# Antibody Fv variants against Arabidopsis SD3-1

The target was the G-type lectin S-receptor-like serine/threonine-protein kinase SD3-1 (SD31) of Arabidopsis thaliana.

Target sequence: EIQLGSKLVVGENTLWVSNNGDFALGFFNPPGLLNRFSIGIWFNSNSIPYDQRKVVWVAGAGVVVSDNSSYFELTRNGELVLFDSLLGVPVWNSKTNRFSVSSALLRDDGNLVLLKDREEIVWQSFG

Starting Fv, numbered sequentially along each chain: VH: QVQLQESGPGLVKPSQTLSLTCSFSGFSFSTSGYYVGWIRQPSGKGLEWLAHIYKSGMTNYNPSLKSRLTISKDTSKNQVSLKITSVTAADTAVYFCARIRYDWWRGYTAMDVWGQGTLVTVSS VL: DIQMTQSTSSLSASVGDRVTITCRASQSISNHLSWYQQKPGKAVKLLIYDASNLETGVPSRFSGSGSGTDYTLTISSLQQEDFATYFCQQLMNYPLTFGQGTKLEIK

The predicted pose of the binder on its target:
Amino acid sequence: EIQLGSKLVVGENTLWVSNNGDFALGFFNPPGLLNRFSIGIWFNSNSIPYDQRKVVWVAGAGVVVSDNSSYFELTRNGELVLFDSLLGVPVWNSKTNRFSVSSALLRDDGNLVLLKDREEIVWQSFG
Amino acid sequence: QVQLQESGPGLVKPSQTLSLTCSFSGFSFSTSGYYVGWIRQPSGKGLEWLAHIYKSGMTNYNPSLKSRLTISKDTSKNQVSLKITSVTAADTAVYFCARIRYDWWRGYTAMDVWGQGTLVTVSS
Amino acid sequence: DIQMTQSTSSLSASVGDRVTITCRASQSISNHLSWYQQKPGKAVKLLIYDASNLETGVPSRFSGSGSGTDYTLTISSLQQEDFATYFCQQLMNYPLTFGQGTKLEIK
Repeated sequence: EIQLGSKLVVGENTLWVSNNGDFALGFFNPPGLLNRFSIGIWFNSNSIPYDQRKVVWVAGAGVVVSDNSSYFELTRNGELVLFDSLLGVPVWNSKTNRFSVSSALLRDDGNLVLLKDREEIVWQSFG
Repeated sequence: QVQLQESGPGLVKPSQTLSLTCSFSGFSFSTSGYYVGWIRQPSGKGLEWLAHIYKSGMTNYNPSLKSRLTISKDTSKNQVSLKITSVTAADTAVYFCARIRYDWWRGYTAMDVWGQGTLVTVSS
Repeated sequence: DIQMTQSTSSLSASVGDRVTITCRASQSISNHLSWYQQKPGKAVKLLIYDASNLETGVPSRFSGSGSGTDYTLTISSLQQEDFATYFCQQLMNYPLTFGQGTKLEIK
């Protein structure tokens, strides 16, 4: 379960992983783009090279950030925010600051959900 | 034993189309993490990146030459081809193909293996 | 376009010398820089990627350093086979661009 204030940073190669390990959420470089990174969810298999893995969801329909310590954060006010540190602006957010989000979960079906009271789904990537 | 080898016409007349082929072995487009591309070097001058292509068919071109360049692949033959239209003496150079290493986390990291190069002279 | 400048076009040195070759980018490239060695009639050889990482099979006398806009290639004890032309390349933005080269010659 992903706590408020958690973040992923370009270049740190860290992931949010589903409980059974089948899905991962993280930064990746979309092929053909230089110094540009998307947040995606993909099927997490150790036997498949990363560039052959299927990305099942991308934040903001494929918006990108630079590698200048850009980040993806579940903010303390309950929003998912993709922030471009070179530009100094968010490029996408979930618009959930009024939803009383308590945490996020990457489910074993690959759906990223935002939870109220740790159980009620108030936002999901499969929207 | 990754190898790339260029083949080309040697001599091309001005205004014609220059066609180059890169044949490679020791990897294929099914191998993850690589592009194949073209770089040229006029005599006594620096290197100029021209274009590269990914296994999906996605291409990127040097914008200064884009209107004259076409890169393509033949996956079954492990070949990548480059065409340059309307050539002039300024297109006289040694032409290299190279493998470009892609990393899911980092993006492009380097042109890690190069061919030996093939000289193309544009002269009437 | 990001211009890559190698301020020295030719450099003379003796076997055993410590040699540095510099490369400057026209804007920050965040260590998206590689170094290559070129000898006449031979395939270009990758030496260093991501500014400081030694490519597999390259002798440890080669090293890379720098950040932002200023990068260097160092050969700690020059060998006979190191006489060649050295290029830097940025992979930060399209078009991919190279420095004009530094030719290292026997003194």

All structures and changes in binding described here were predicted, not measured.

## CDR-H2 beside target Gly32

Heavy-chain N60Y was predicted to hinder binding. Asn60 sat in CDR-H2 at the edge of the interface, just brushing target Gly32, and the tyrosine mutant could not be placed reliably on the target. The ring may have been too bulky for that spot, but there were no dependable contacts to show it. The starting design remained the parent sequence.

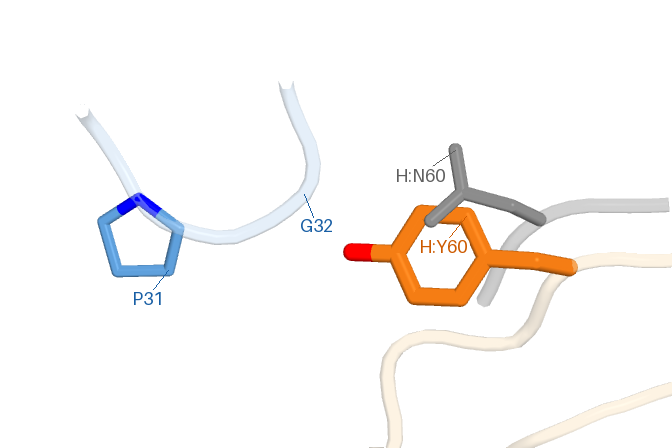
Heavy-chain N60Y near target Pro31 and Gly32, with the old side chain in gray, the new one in orange and target residues in blue. Here and below, any dashes link polar atoms that lie close in one sampled model; the text goes by what most predictions agree on, which may be fewer bonds.

## The light chain at target Asn35

With light-chain H32Y, predicted affinity increased. His32, in CDR-L1, had rested against target Asp67 and hydrogen-bonded to it. Tyrosine kept a hydrogen bond to Asp67 but packed against Asn35, on another target loop, while light-chain Leu96 lost contact with target Leu34. The longer side chain probably spanned the two loops better. This mutant became the parent sequence.

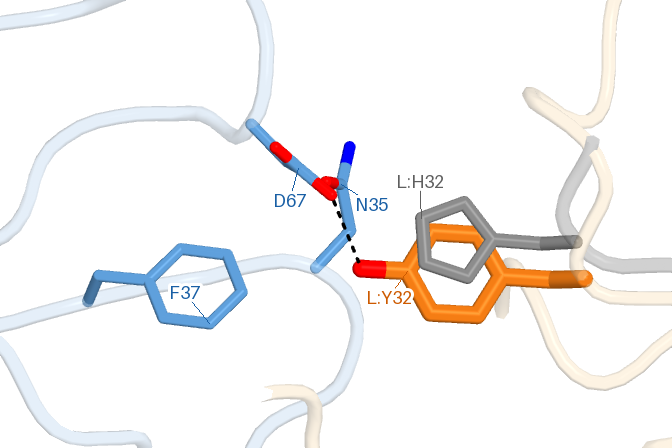
Light-chain H32Y with target Asn35, Phe37 and Asp67.

The light-chain M92F mutant, built on that parent, was modelled as neither stronger nor weaker. In CDR-L3, phenylalanine lay against target Asn35 as methionine had. Light-chain Ser30 gained a hydrogen bond to target Asn68, and light-chain Leu96 returned to target Leu34, without net benefit. Exchanging one nonpolar group for another beside an amide apparently made little difference, and the substitution was not kept.

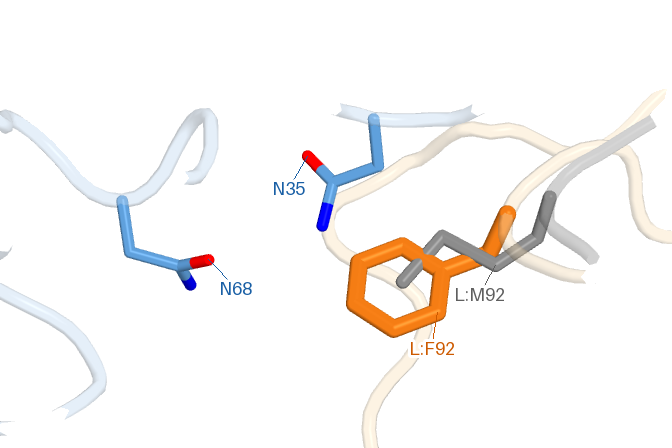
Light-chain M92F with target Asn35 and Asn68.

## CDR-H3 against target Phe28, Trp42 and Tyr50

Carrying heavy-chain W104V, the Fv was predicted to bind far more weakly than the parent sequence. Trp104, in CDR-H3, had packed against the target's strand residues Phe28 and Trp42, helical residues Tyr50 and Asp51, and loop residue Val55. Its backbone had also hydrogen-bonded to that of target Asn29. The valine mutant gave no trustworthy pose, presumably because a short, branched side chain could not fill this largely aromatic site. Trp104 stayed.

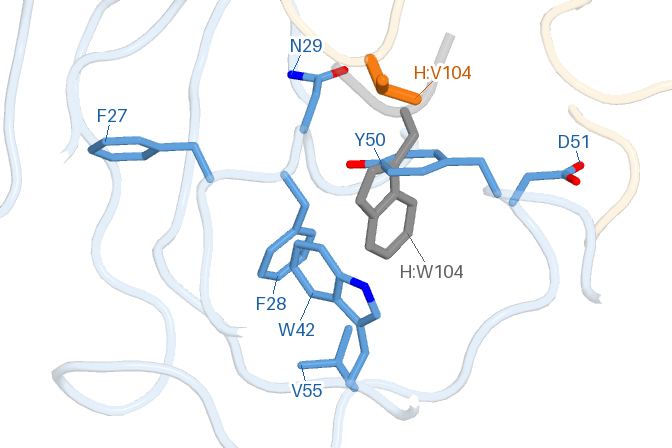
Heavy-chain W104V with target Phe28, Asn29, Trp42, Tyr50, Asp51 and Val55.

## CDR-L3 and the target's Asn35

Light-chain M92H roughly matched the parent sequence in computed binding. Histidine preserved methionine's packing against target Asn35 and added a hydrogen bond to it. Elsewhere, light-chain Leu96 regained target Leu34, and light-chain Tyr32 lost its hydrogen bond to target Asp67. With no overall advantage, the mutant was set aside.

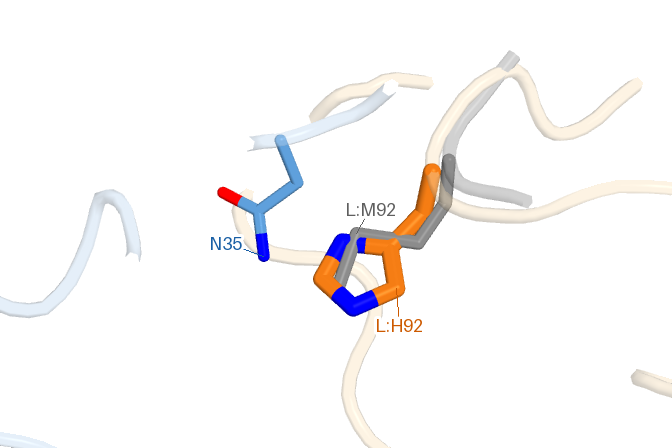
Light-chain M92H with target Asn35.

Following light-chain M92N, predicted affinity rose sharply over that of the parent sequence. Asparagine replaced methionine's packing with a hydrogen bond to target Asn35. Heavy-chain Tyr108 gained contact with target Gly32, and light-chain Tyr32 again gave up its bond to target Asp67. Since histidine had also bonded to Asn35, that bond alone could not explain the gain. More likely, the site suited a partner that was small as well as polar. M92N joined H32Y in the parent sequence.

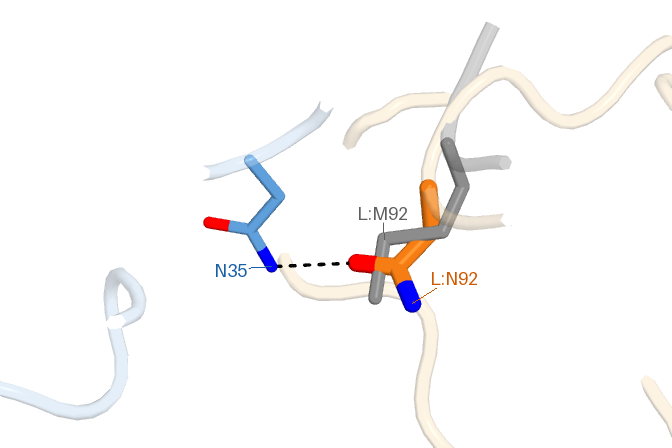
Light-chain M92N with target Asn35.

## CDR-H3 near target Asn13 and Leu15

Heavy-chain W105M probably hindered binding, although the prediction left some doubt. Trp105 had lain against target Asn13, Leu15 and Tyr50. Methionine held the first two but lost Tyr50, suggesting that a flexible chain was an imperfect stand-in for a ring.

Changes elsewhere were mixed. Heavy-chain Ser32 gained a hydrogen bond to target Gln52, and light-chain Tyr32 engaged target Phe37 and Asp67. Heavy-chain Tyr54 and Tyr108, however, lost their packing against target Pro31 and Gly32, respectively. The parent sequence was retained.

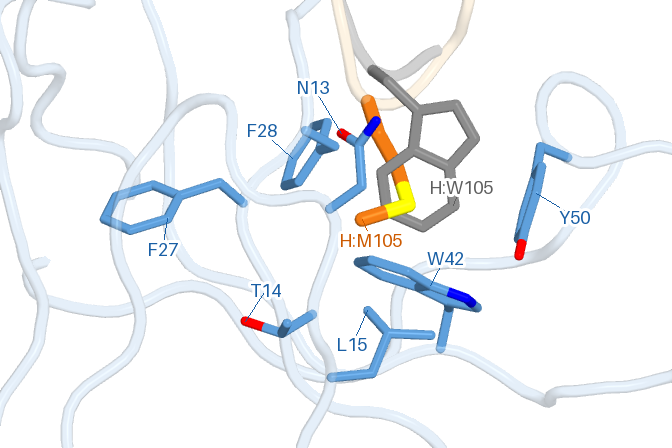
Heavy-chain W105M with target Asn13, Leu15, Trp42, Tyr50 and their neighbours.

As a result of heavy-chain W105N, predicted affinity fell steeply. Asparagine gave up tryptophan's packing and only grazed target Asn13, Phe27 and Phe37. Heavy-chain Ser32 gained contact with target Tyr50 and hydrogen bonds to the backbone there and at Asp51, but these did not compensate. A small amide was probably both too short and too polar for this mostly hydrophobic patch, and the mutant was dropped.

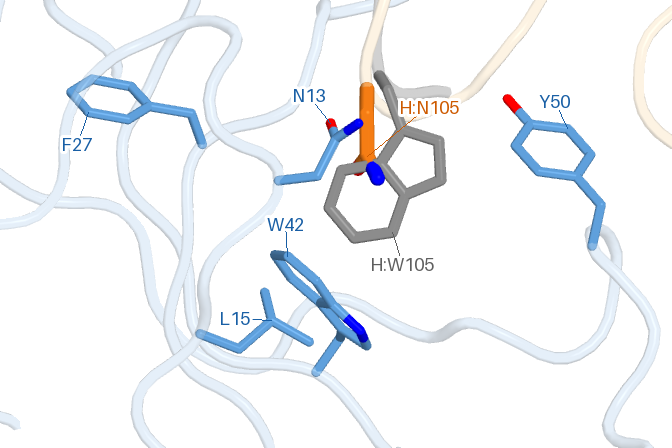
Heavy-chain W105N with target Asn13, Leu15, Phe27, Trp42 and Tyr50.

## The heavy chain along the target's Asn29 to Asn35 loop

The heavy-chain G107N mutant was modelled as a much weaker binder than the parent sequence. Gly107, in CDR-H3, had made only glancing contact with target Asn29, and asparagine left the complex without a dependable pose. So little contact could hardly explain the loss. Glycine may have allowed a close approach to the target, or a backbone conformation that supported CDR-H3, and it was kept.

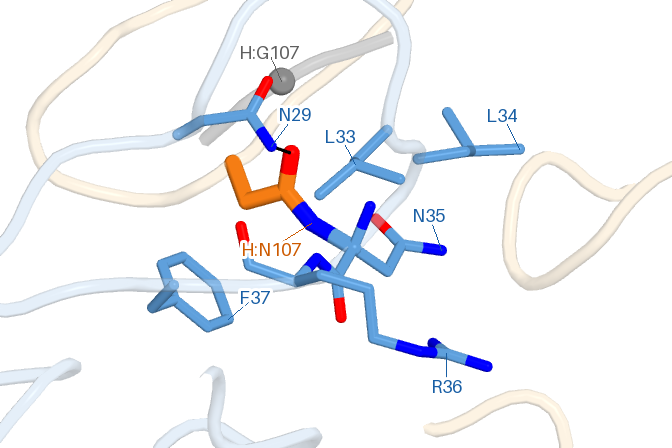
Heavy-chain G107N with target Asn29 and Leu33 through Phe37.

With heavy-chain Y35K, the computed interaction was far weaker than that of the parent sequence. Tyr35, in CDR-H1, had packed against target Gly32 and hydrogen-bonded to its backbone, whereas the lysine mutant could not be positioned with confidence. Glycine leaves its backbone accessible to a flat ring and a hydroxyl, a fit that flexible, charged lysine probably could not reproduce. Tyr35 stayed.

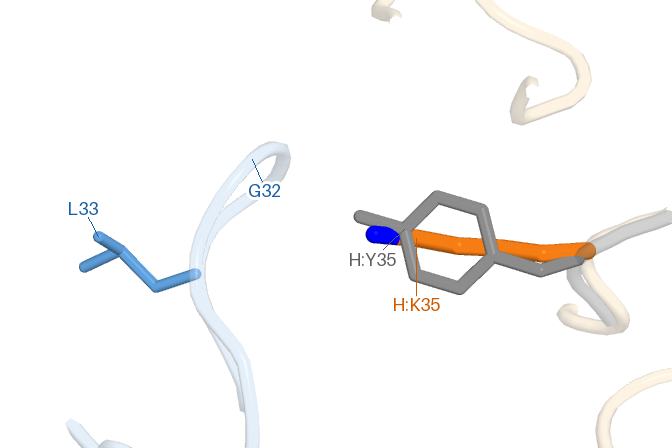
Heavy-chain Y35K near target Gly32 and Leu33, with the old binder laid onto the new pose.

## CDR-H3 between target Asn13 and Tyr50

Heavy-chain W105F was predicted to outperform the parent sequence. Where tryptophan had touched target Asn13, Leu15 and Tyr50, phenylalanine kept Asn13 and Tyr50 and exchanged Leu15 for Trp42. The smaller ring may have settled more comfortably against the target's aromatic residues while preserving a flat hydrophobic face. W105F was carried forward with the two light-chain substitutions.

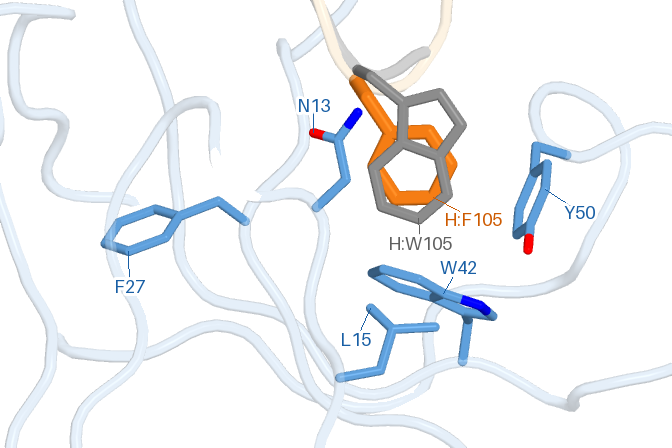
Heavy-chain W105F with target Asn13, Leu15, Phe27, Trp42 and Tyr50.

After heavy-chain F105I, computed affinity dropped far below that of the new parent sequence. Isoleucine touched the same target residues, Asn13, Trp42 and Tyr50, so its partners did not explain the loss.

Other heavy-chain contacts shifted. Ser30 took over from Thr31 in bonding to target Gln52, Tyr54 took over from Gly33 at target Asp51, Ser32 met target Pro49, and Tyr35 stopped packing against target Gly32. A branched aliphatic group may have seated the Fv differently from a flat ring. Phe105 was retained.

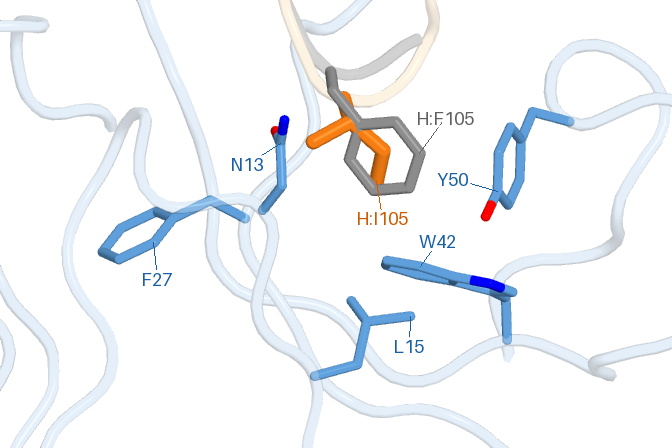
Heavy-chain F105I with target Asn13, Leu15, Phe27, Trp42 and Tyr50.

## The polar contact of CDR-L3

Light-chain N92S was predicted to be about neutral for binding. Asn92 had both hydrogen-bonded to and packed against target Asn35 in this parent. Serine kept only the bond, and heavy-chain Phe105 lost contact with target Asn13. The result supported the idea that a small hydrogen-bonding side chain was sufficient here, but the parent sequence kept asparagine.

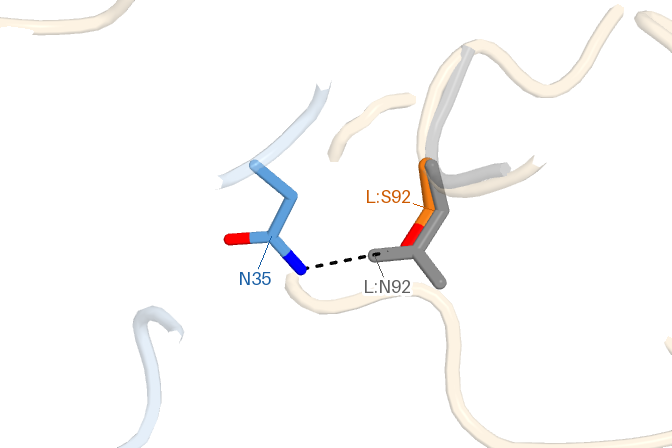
Light-chain N92S with target Asn35.

## The aromatic site around heavy-chain Trp104

With heavy-chain W104Y, predicted affinity decreased greatly. Tyrosine preserved the packing against target Phe28, Trp42 and Tyr50 and the backbone bond to Asn29, but no longer reached Asp51 or Val55. Heavy-chain Tyr35, Tyr102 and Phe105 also lost packing against target Gly32, Asp51 and Asn13, respectively.

A salt bridge from heavy-chain Lys55 to target Asp51 did not compensate, nor did contacts from heavy-chain Met58 to target Pro31 and light-chain Tyr32 to target Phe37. The site seemed to need the full breadth of the indole, and the substitution was rejected.

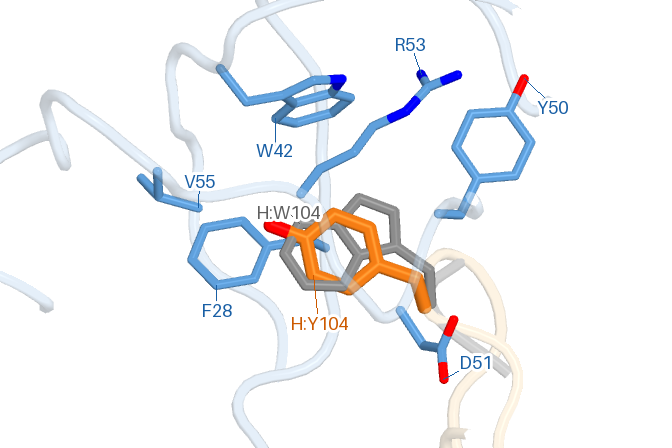
Heavy-chain W104Y with target Phe28, Trp42, Tyr50, Asp51, Arg53 and Val55.

## The interface as a whole

The best design carried light-chain H32Y and M92N with heavy-chain W105F. It was predicted to bind far better than the starting Fv, and its interface was modelled with confidence.

Its sequence: VH: QVQLQESGPGLVKPSQTLSLTCSFSGFSFSTSGYYVGWIRQPSGKGLEWLAHIYKSGMTNYNPSLKSRLTISKDTSKNQVSLKITSVTAADTAVYFCARIRYDWFRGYTAMDVWGQGTLVTVSS VL: DIQMTQSTSSLSASVGDRVTITCRASQSISNYLSWYQQKPGKAVKLLIYDASNLETGVPSRFSGSGSGTDYTLTISSLQQEDFATYFCQQLNNYPLTFGQGTKLEIK

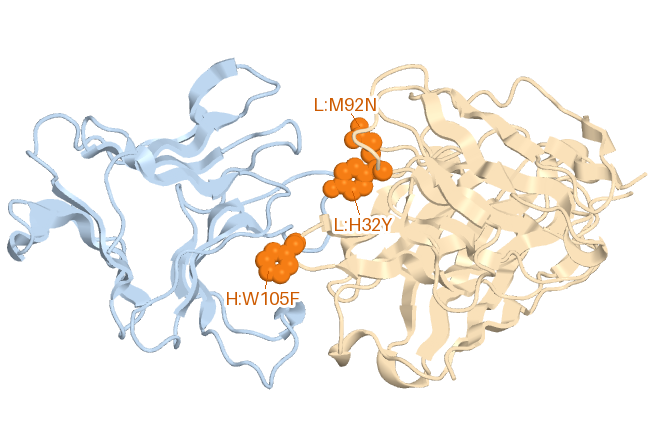
The final complex, with the target in pale blue, the binder in pale orange and side chains that differ from the start as orange spheres.

The predictions favored an aromatic pair in heavy-chain CDR-H3 against target Trp42 and Tyr50. Position 104 called for tryptophan, which also reached target Phe28, Asp51 and Val55. Position 105 did best with phenylalanine, followed by tryptophan. Along the target loop from Asn29 to Asn35, the models favored keeping heavy-chain Tyr35 and Gly107. Heavy-chain Tyr54, Tyr102 and Tyr108 also lined that loop, and heavy-chain Arg106 formed a salt bridge with target Asp67, though none of these four was varied. At target Asn35, the preferred partners were light-chain Tyr32 and a small polar residue, asparagine or serine, at light-chain position 92.

In the heavy chain, the predictions argued against shrinking Trp104, even to tyrosine, and against isoleucine, asparagine and probably methionine at 105. They also disfavored lysine at 35, asparagine at 107 and tyrosine at 60. The last two suggested that a residue with little target contact did not necessarily have room to grow.